Biochemist: The surface our antibody Fv covers is an arginine-bearing loop and a neighbouring helical stretch near the C-terminus of the target, a type II toxin-antitoxin system HicA family toxin from Methanosarcinaceae.

The target sequence is: MRYKCREIEHALKKKGFVEIRSHNHKKFYFQNRSGRFPIKTITSHSNPEYSGILLSQLIHQLHLSPEQFHDLIQCPLSKEKLEEIYVSKFSK

The starting design is: VH: QVQLQQPGTDLVKPGASVKLSCKASGYTYKYPPFHWVKQRPGQGLEWIGNIFRGDGFVNQNEKFKNKATLTVDKSSSTAYMHLSSLTSEDSAVYYCAISHLRLEYWGQGTTLTVSS VL: DIVMTQSQKFMSTSVGDRVSVTCKASQNIDNNLAWYQQKPGQSPKALIYSASKRYSGVPDRFTGSGSGTDFTLTISDVQSEDLTEYFCEQTYKPPYTFGGGTKLEIK

Here is the predicted structure of the unmutated complex.
């Protein structure tokens, strides 16, 4: 699987991640009006596309399966459903 | 069941400070923040800010940065809002609220009256 | 700050009618819009999140629609308890902001 960096960044922001710009990269945190979760990932301007190990590391940081990540990018996974996944994994 | 308990009224003099409280009971999740909302008589709702009980992180409306200070006591599940240098413009009902997924809970509000 | 405008402060309606309350955002907020009901002397009650999704326990007669900048709360088969005030809130980014409110009154 291969995804453009901008495609990933757009999907994360659309699905409830807050972007914080840093020096040569962007950090994304899952935080909204209803919660602040221990989920973050980083993208770098030097990586126009993600595949292989870099993609696997990014998916792991998001606490998603490869299938869930695909659905996040391709839109079947809604912002509301993503929040349900994270509430299930991290609320206690 | 979840309840947010706020004192019903408070009467204070201009120039004083007040610390409003919001105690959550029946709620076990640590990630939802406490929100604070101001409503003056006959006026709309104004978001003051929120505080996340897990790490104490605060998002605050810039309009209130020199007026309101938000804190939380995790051991008692109580959020606090400190209002300083009170004037008649601070007379309002102050609500606390918790949002979680498909549920939202509001306290009944504290009616603050600032009068000489 | 994102300004939320409810252009009608008051609307007249009757029990059994269909009424629509509108809300306009000063910029695109996607579907990050909530609707609240507030009865006199009570705290707000959440009705709709994400523009169109009902909170648990909210009757089907409450329907939210719209995206971007233009949003509508529609109440079908208006009941007497629905004759009260409604606020929109943008939930897109802090500071979260509310519309000025729309009060439904008996015709």
């Amino acid at each position: 699987m291969r995804y453009k960096c901008r495609e990933i960044e757009h999907a994360l922001k659309k699905k409830g991640f807050v972007e914080i710009r840093s020096h040569n990269h962007k950090k994304f945190y899952f935080q909204n009006r209803s919660g602040r979760f221990p989920i973050k990932t980083i993208t770098s301007h030097s990586n126009p596309e993600y595949s292989g190990i870099l993609l696997s590391q990014l998916i792991h940081q998001l606490h998603l399966s490869p299938e869930q990540f695909h659905d996040l990018i391709q839109c079947p996974l809604s912002k509301e459903k993503l929040e349900e996944i994270y509430v299930s994994k991290f609320s206690k | 069941q979840v309840q947010l308990q706020q004192p019903g009224t408070d009467l204070v003099k201009p120039g004083a400070s007040v610390k409003l409280s919001c105690k959550a009971s029946g709620y076990t999740y640590k990630y939802p923040p406490f929100h604070w909302v101001k409503q003056r008589p006959g006026q709309g709702l104004e978001w003051i800010g929120n505080i996340f009980r897990g790490d104490g992180f605060v998002n605050q409306n810039e309009k209130f940065k020199n007026k309101a200070t938000l804190t939380v006591d995790k051991s008692s599940s109580t959020a606090y809002m400190h209002l300083s240098s009170l004037t008649s413009e601070d007379s309002a009902v102050y609500y606390c609220a918790i949002s979680h997924l498909r549920l939202e809970y509001w306290g009944q509000g504290t009616t603050l009256t600032v009068s000489s | 700050d994102i300004v939320m405008t409810q252009s009608q402060k008051f609307m007249s309606t009757s029990v059994g009618d269909r009424v629509s309350v509108t809300c306009k955002a000063s910029q695109n907020i996607d579907n990050n819009l909530a609707w609240y009901q507030q009865k006199p002397g009570q705290s707000p009650k959440a009705l709709i999140y994400s523009a169109s999704k009902r909170y648990s326990g909210v009757p089907d007669r409450f329907t939210g629609s719209g995206s971007g900048t233009d949003f509508t709360l529609t109440i079908s088969d208006v009941q007497s308890e629905d004759l009260t005030e409604y606020f929109c809130e943008q939930t897109y980014k802090p500071p979260y902001t509310f519309g000025g409110g729309t009060k439904l009154e008996i015709k």

Structural biologist: All the structures and binding changes here are computed predictions, unconfirmed by measurement. H: and L: mark the binder's heavy and light chains, and target residues have no prefix. Numbering runs sequentially along each chain. Each trial starts from the parent, the best design so far.

Biochemist: Does H:F52R hurt binding?

Structural biologist: Yes, predicted binding falls sharply. H:Phe52, in CDR-H2, rests against Gln31, Gly35 and Arg36 of the target, whereas the arginine variant cannot be placed reliably. A positive charge beside Arg36 is a plausible cause.

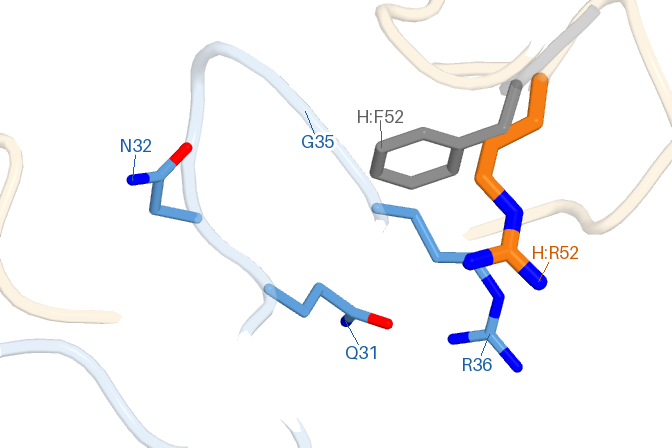
H:F52R is overlaid on the parent's pose near Gln31, Asn32, Gly35 and Arg36, with the old side chain gray, the new one orange and target residues blue. The close-ups each come from a single predicted structure, whose polar contacts are dashed; some don't hold up in repeat predictions, and the text doesn't count them.

Biochemist: Gain, loss or no change from H:F52Q?

Structural biologist: A predicted gain, and this becomes the parent. Glutamine gives up the ring's broader packing but still lies against Arg36 and adds a hydrogen bond to its backbone. That suggests the loop suits a neutral, polar partner.

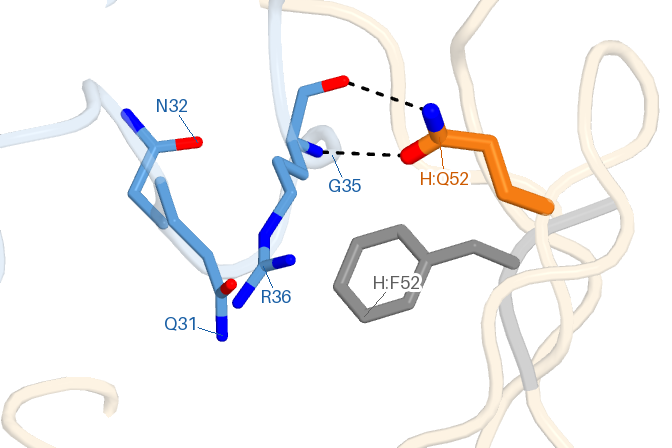
H:F52Q is shown with target Gln31, Asn32, Gly35 and Arg36.

Biochemist: Is H:R102H bad news for binding?

Structural biologist: No, the prediction is neutral, so the parent stays. In CDR-H3, the salt bridge from H:Arg102 to Glu84 becomes a hydrogen bond from histidine. A full positive charge seems unnecessary there.

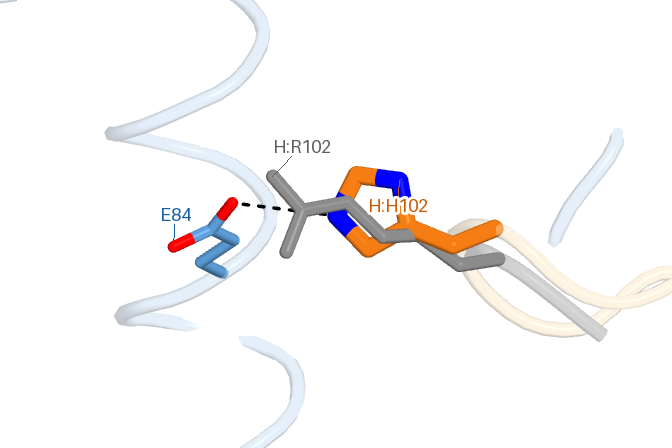
H:R102H is shown beside target Glu84.

Biochemist: Does H:Y31R hurt?

Structural biologist: No, modelled binding is essentially unchanged, and the swap is not kept. H:Tyr31, in CDR-H1, lies against Pro38, Phe90 and Ser91. Arginine contacts Phe37 and Pro38 and hydrogen-bonds to the Phe90 backbone, perhaps offsetting contacts lost elsewhere with Lys79, Glu80 and Glu83.

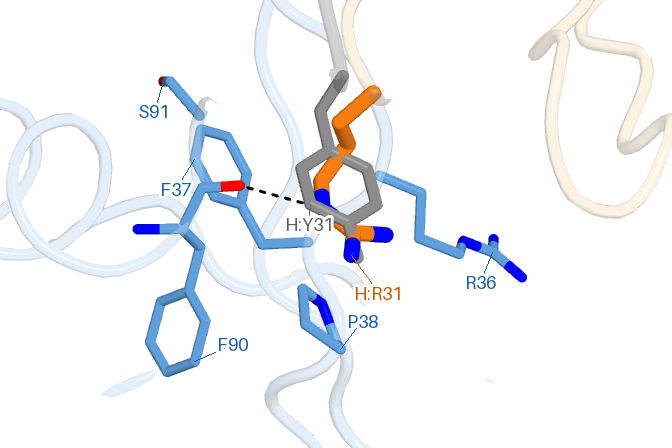
H:Y31R is shown with target Arg36, Phe37, Pro38, Phe90 and Ser91.

Biochemist: Gain, loss or no change from H:S99P?

Structural biologist: A computed gain, and it is carried forward. H:Ser99 hydrogen-bonds to Arg33, while proline only grazes Arg33 and Ser34, so the local contacts don't explain it. Proline restricts the backbone and may settle CDR-H3 into a useful shape. Elsewhere, H:Tyr31 picks up Arg36 and Phe37, and H:Phe57 reaches Gln31.

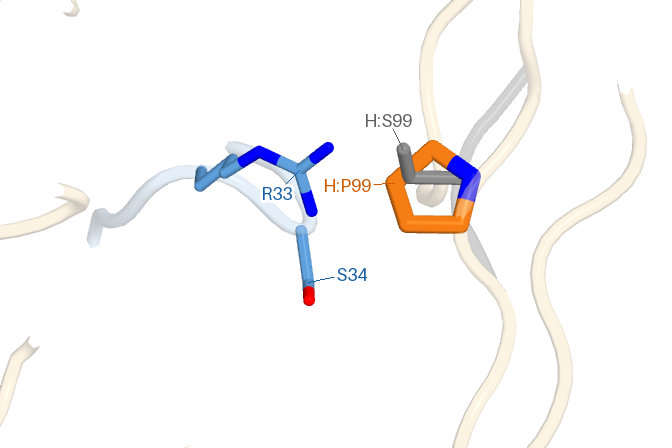
H:S99P is shown beside target Arg33 and Ser34.

Biochemist: Is L:S50N bad news?

Structural biologist: No, predicted binding holds steady, and serine stays. Either side chain at this CDR-L2 position touches Glu80 and hydrogen-bonds to it, so these small polar residues appear to do the same job.

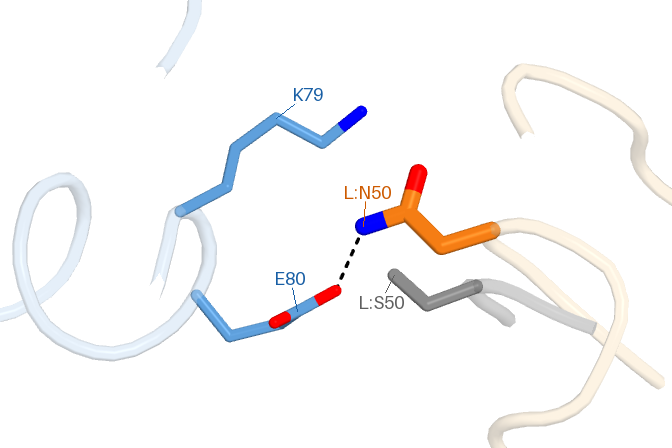
L:S50N is shown near target Lys79 and Glu80.

Biochemist: Does H:D55Y hurt binding?

Structural biologist: Yes, badly, according to the prediction. H:Asp55, in CDR-H2, forms a salt bridge with Arg36. Tyrosine instead spreads over Arg36, Phe37 and Pro38, while CDR-H1 loses contacts with Phe90 and Ser91. The added packing apparently cannot make up for the missing charge pair and the disturbance nearby.

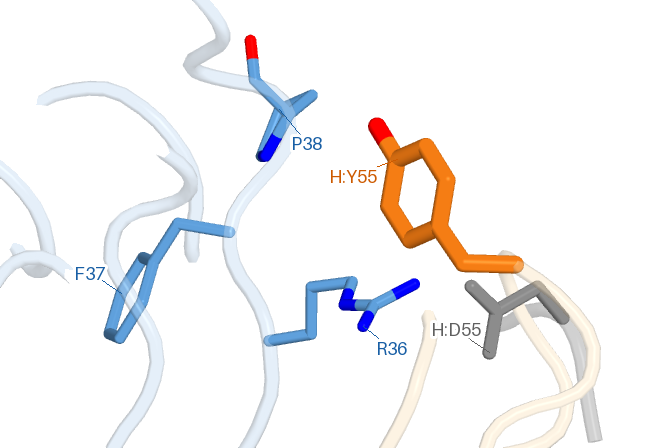
H:D55Y is shown with target Arg36, Phe37 and Pro38, with the parent overlaid on the new pose.

Biochemist: Gain, loss or no change from H:Y29D/H100K/E104A together with L:S50R?

Structural biologist: A large predicted loss, with no dependable model of the complex. In the parent, H:Tyr29 touches Ser91 and Lys92, H:His100 brushes Val87, H:Glu104 forms a salt bridge with Arg33, and L:Ser50 hydrogen-bonds to Glu80. Alanine cannot keep that salt bridge, and arginine may crowd the serine's site, but the blame cannot be pinned on any one swap.

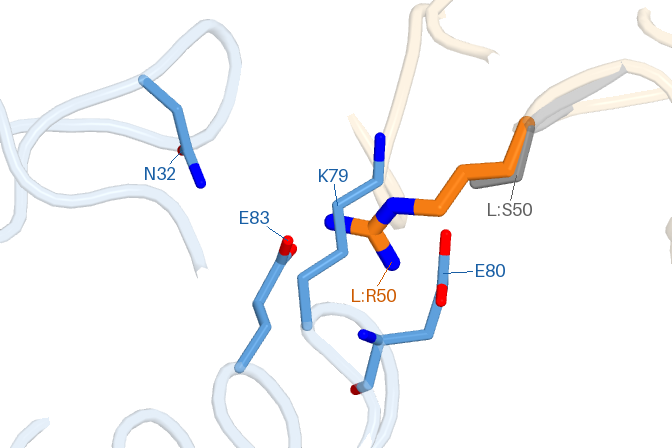
L:S50R is overlaid on the parent's pose near target Asn32, Lys79, Glu80 and Glu83.

Biochemist: Is H:Y29F/P33A/Q52Y with L:N31D bad news?

Structural biologist: No, good news: predicted binding rises, and all four swaps enter the parent. H:Gln52 touched Gly35 and bonded to the Arg36 backbone; H:Tyr52 covers Gln31, Gly35 and Arg36 and bonds to the Asn32 backbone. Where H:Pro33 leaned on Ser34 and Gly35, alanine, which has the amide hydrogen proline lacks, makes a backbone-to-backbone hydrogen bond with Ser34.

In CDR-L1, L:Asp31 turns a hydrogen bond to Lys79 into a salt bridge, though it sits near the like-charged Glu80. H:Phe29 loses the tyrosine's contacts with Ser91 and Lys92. This trial alone cannot divide the credit.

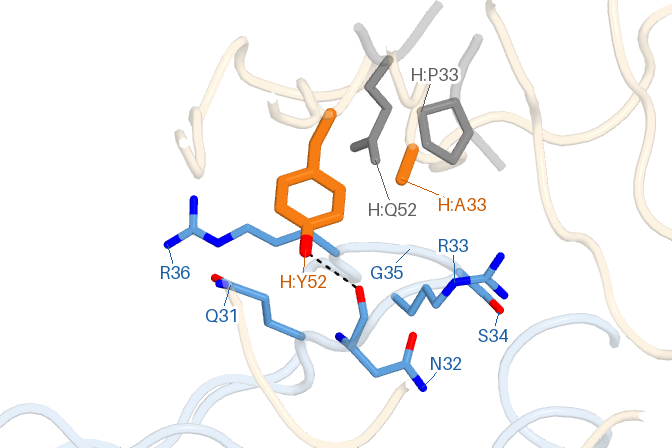
H:P33A/Q52Y is shown along the target stretch from Gln31 to Arg36.

Biochemist: Does H:H100F hurt?

Structural biologist: No, computed binding is about the same, so histidine stays. Both rings rest on Val87 from CDR-H3, and the more hydrophobic one finds no new partner.

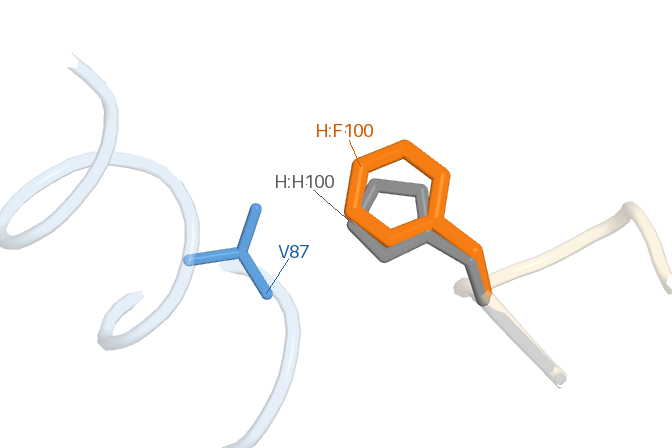
H:H100F is shown beside target Val87.

Biochemist: Gain, loss or no change from H:Y52F?

Structural biologist: A large predicted loss. Phenylalanine still covers Gln31, Gly35 and Arg36, but the bond to the Asn32 backbone goes, as do contacts made by H:Lys30, H:Phe57 and H:His100. Only a hydroxyl has been removed, which points strongly to that hydrogen bond as an anchor.

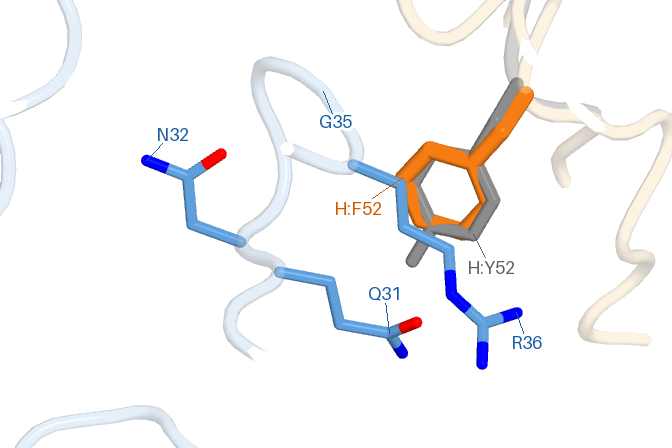
H:Y52F is shown with target Gln31, Asn32, Gly35 and Arg36.

Biochemist: Is H:Y31L/F57L/L101M with L:N32L bad news?

Structural biologist: Yes, modelled binding suffers greatly. H:Tyr31 had a backbone bond to Arg36 and nestled against Phe37, Pro38 and Phe90, whereas leucine only skims the loop. H:Leu57 keeps Arg36 but loses Gln31, and H:Met101 touches Ser91 instead of Glu83, Glu84 and Val87.

L:Leu32 does meet Lys79, Glu80 and Glu83, where asparagine hardly reached Lys79. My inference is that the lost heavy-chain packing outweighs this, though no swap is isolated.

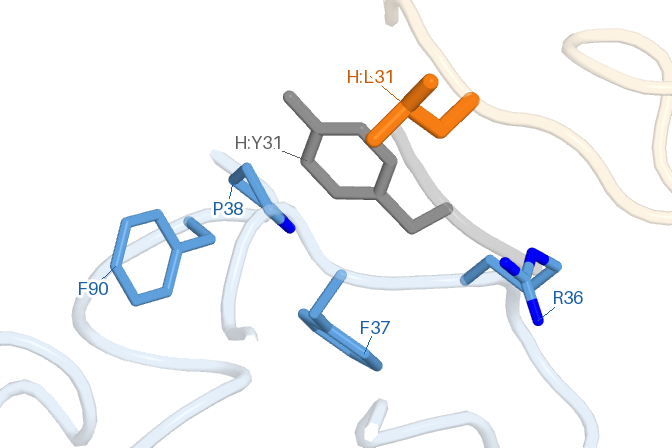
H:Y31L is shown with target Arg36, Phe37, Pro38 and Phe90.

Biochemist: Does H:E104D hurt binding?

Structural biologist: No, it is expected to be essentially unchanged, and glutamate stays. Aspartate is one carbon shorter but preserves the salt bridge from CDR-H3 to Arg33, so either reach seems adequate.

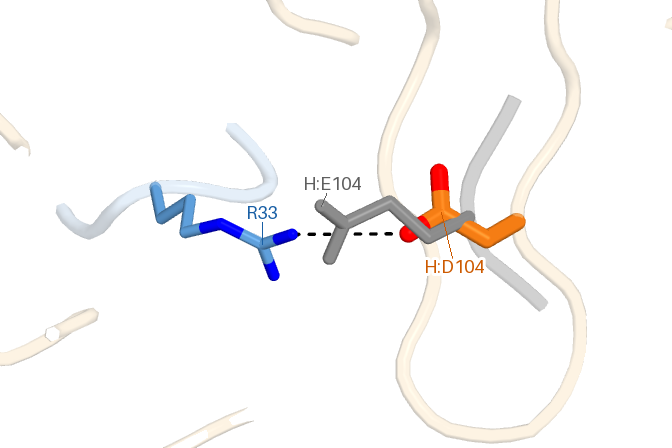
H:E104D is shown beside target Arg33.

Biochemist: Gain, loss or no change from H:Y52L?

Structural biologist: A large computed loss. Leucine keeps contact with Gly35 and Arg36 but loses both Gln31 and the bond to the Asn32 backbone. A salt bridge regained between H:Arg102 and Glu84 does not rescue it. As with phenylalanine, hydrophobic contact alone looks insufficient.

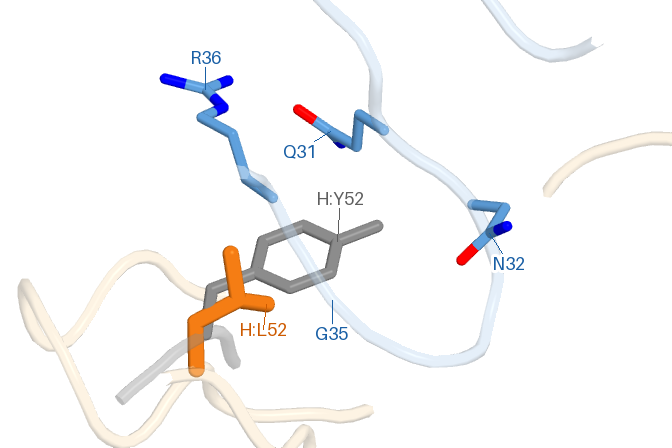
H:Y52L is shown with target Gln31, Asn32, Gly35 and Arg36.

Biochemist: Is H:F29I bad news?

Structural biologist: No, it is neutral in the prediction, and the parent stands. Neither residue holds a consistent contact with the target in this comparison, which may explain the tolerance.

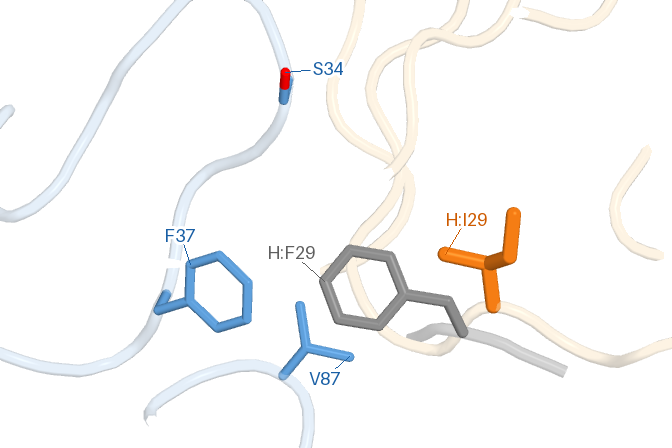
H:F29I is shown with target Ser34, Phe37 and Val87.

Biochemist: Does H:P32A hurt?

Structural biologist: No, it is predicted to help, and it is kept. Proline and alanine both make only glancing contact with Ser34 and Gly35, so the contacts offer no explanation. Removing the proline may let CDR-H1 adopt its bound shape more easily.

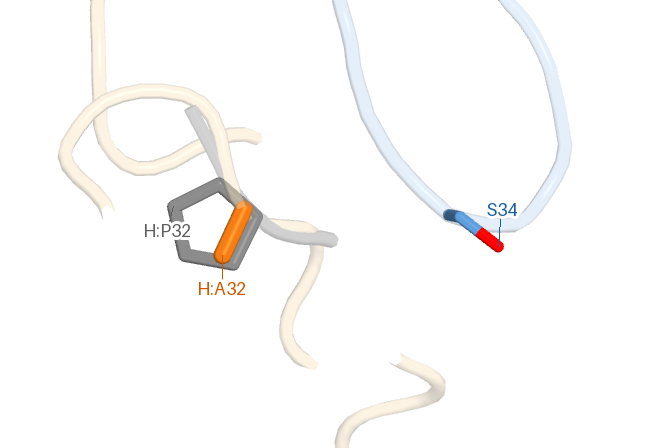
H:P32A is shown near target Ser34.

Biochemist: Which design comes out best overall?

Structural biologist: That one, which is predicted to bind far better than the start and has a confidently modelled interface. It carries H:Y29F/P32A/P33A/F52Y/S99P and L:N31D.

Its sequence is: VH: QVQLQQPGTDLVKPGASVKLSCKASGYTFKYAAFHWVKQRPGQGLEWIGNIYRGDGFVNQNEKFKNKATLTVDKSSSTAYMHLSSLTSEDSAVYYCAIPHLRLEYWGQGTTLTVSS VL: DIVMTQSQKFMSTSVGDRVSVTCKASQNIDDNLAWYQQKPGQSPKALIYSASKRYSGVPDRFTGSGSGTDFTLTISDVQSEDLTEYFCEQTYKPPYTFGGGTKLEIK

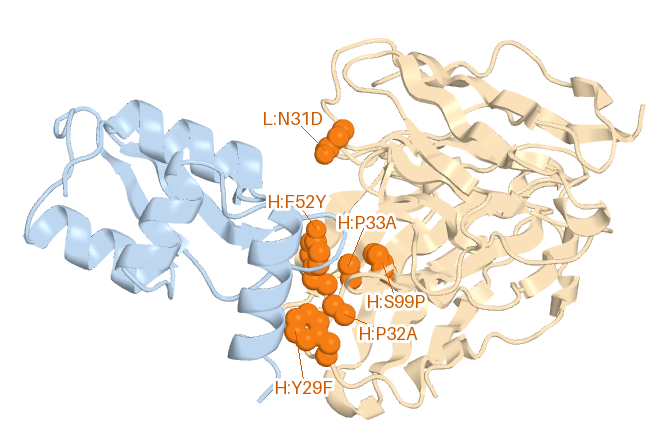
The whole final complex is shown with the target pale blue, the binder pale orange and the side chains that differ from the start as orange spheres.

Biochemist: So what does this target want from a binder?

Structural biologist: The predictions favor hydrogen bonds to the backbone of its loop and acidic partners for its arginines. The clearest case is H:52, where tyrosine combines packing with a backbone bond, and glutamine also beats phenylalanine. H:Asp55 pairs with Arg36. Arg33 pairs with L:Glu89 and with H:104, where either acid serves.

Around these, the best model has H:Tyr31 against Phe37, Pro38 and Phe90, H:Phe57 against Gln31 and Arg36, and H:Leu101 on the helix. The predictions also favor proline at H:99 and alanine at H:32, possibly for loop shape. H:Ala33 and L:Asp31 make sensible contacts, and H:Phe29 now reaches Phe37 and Val87, but their gain came only as part of a group.

They argue against arginine or a purely hydrophobic residue at H:52, against trading H:Asp55 for a bulky ring, and against replacing several packing residues at once. The single swaps at H:29, H:100, H:102 and L:50 leave predicted binding about level, so those positions appear to allow some freedom.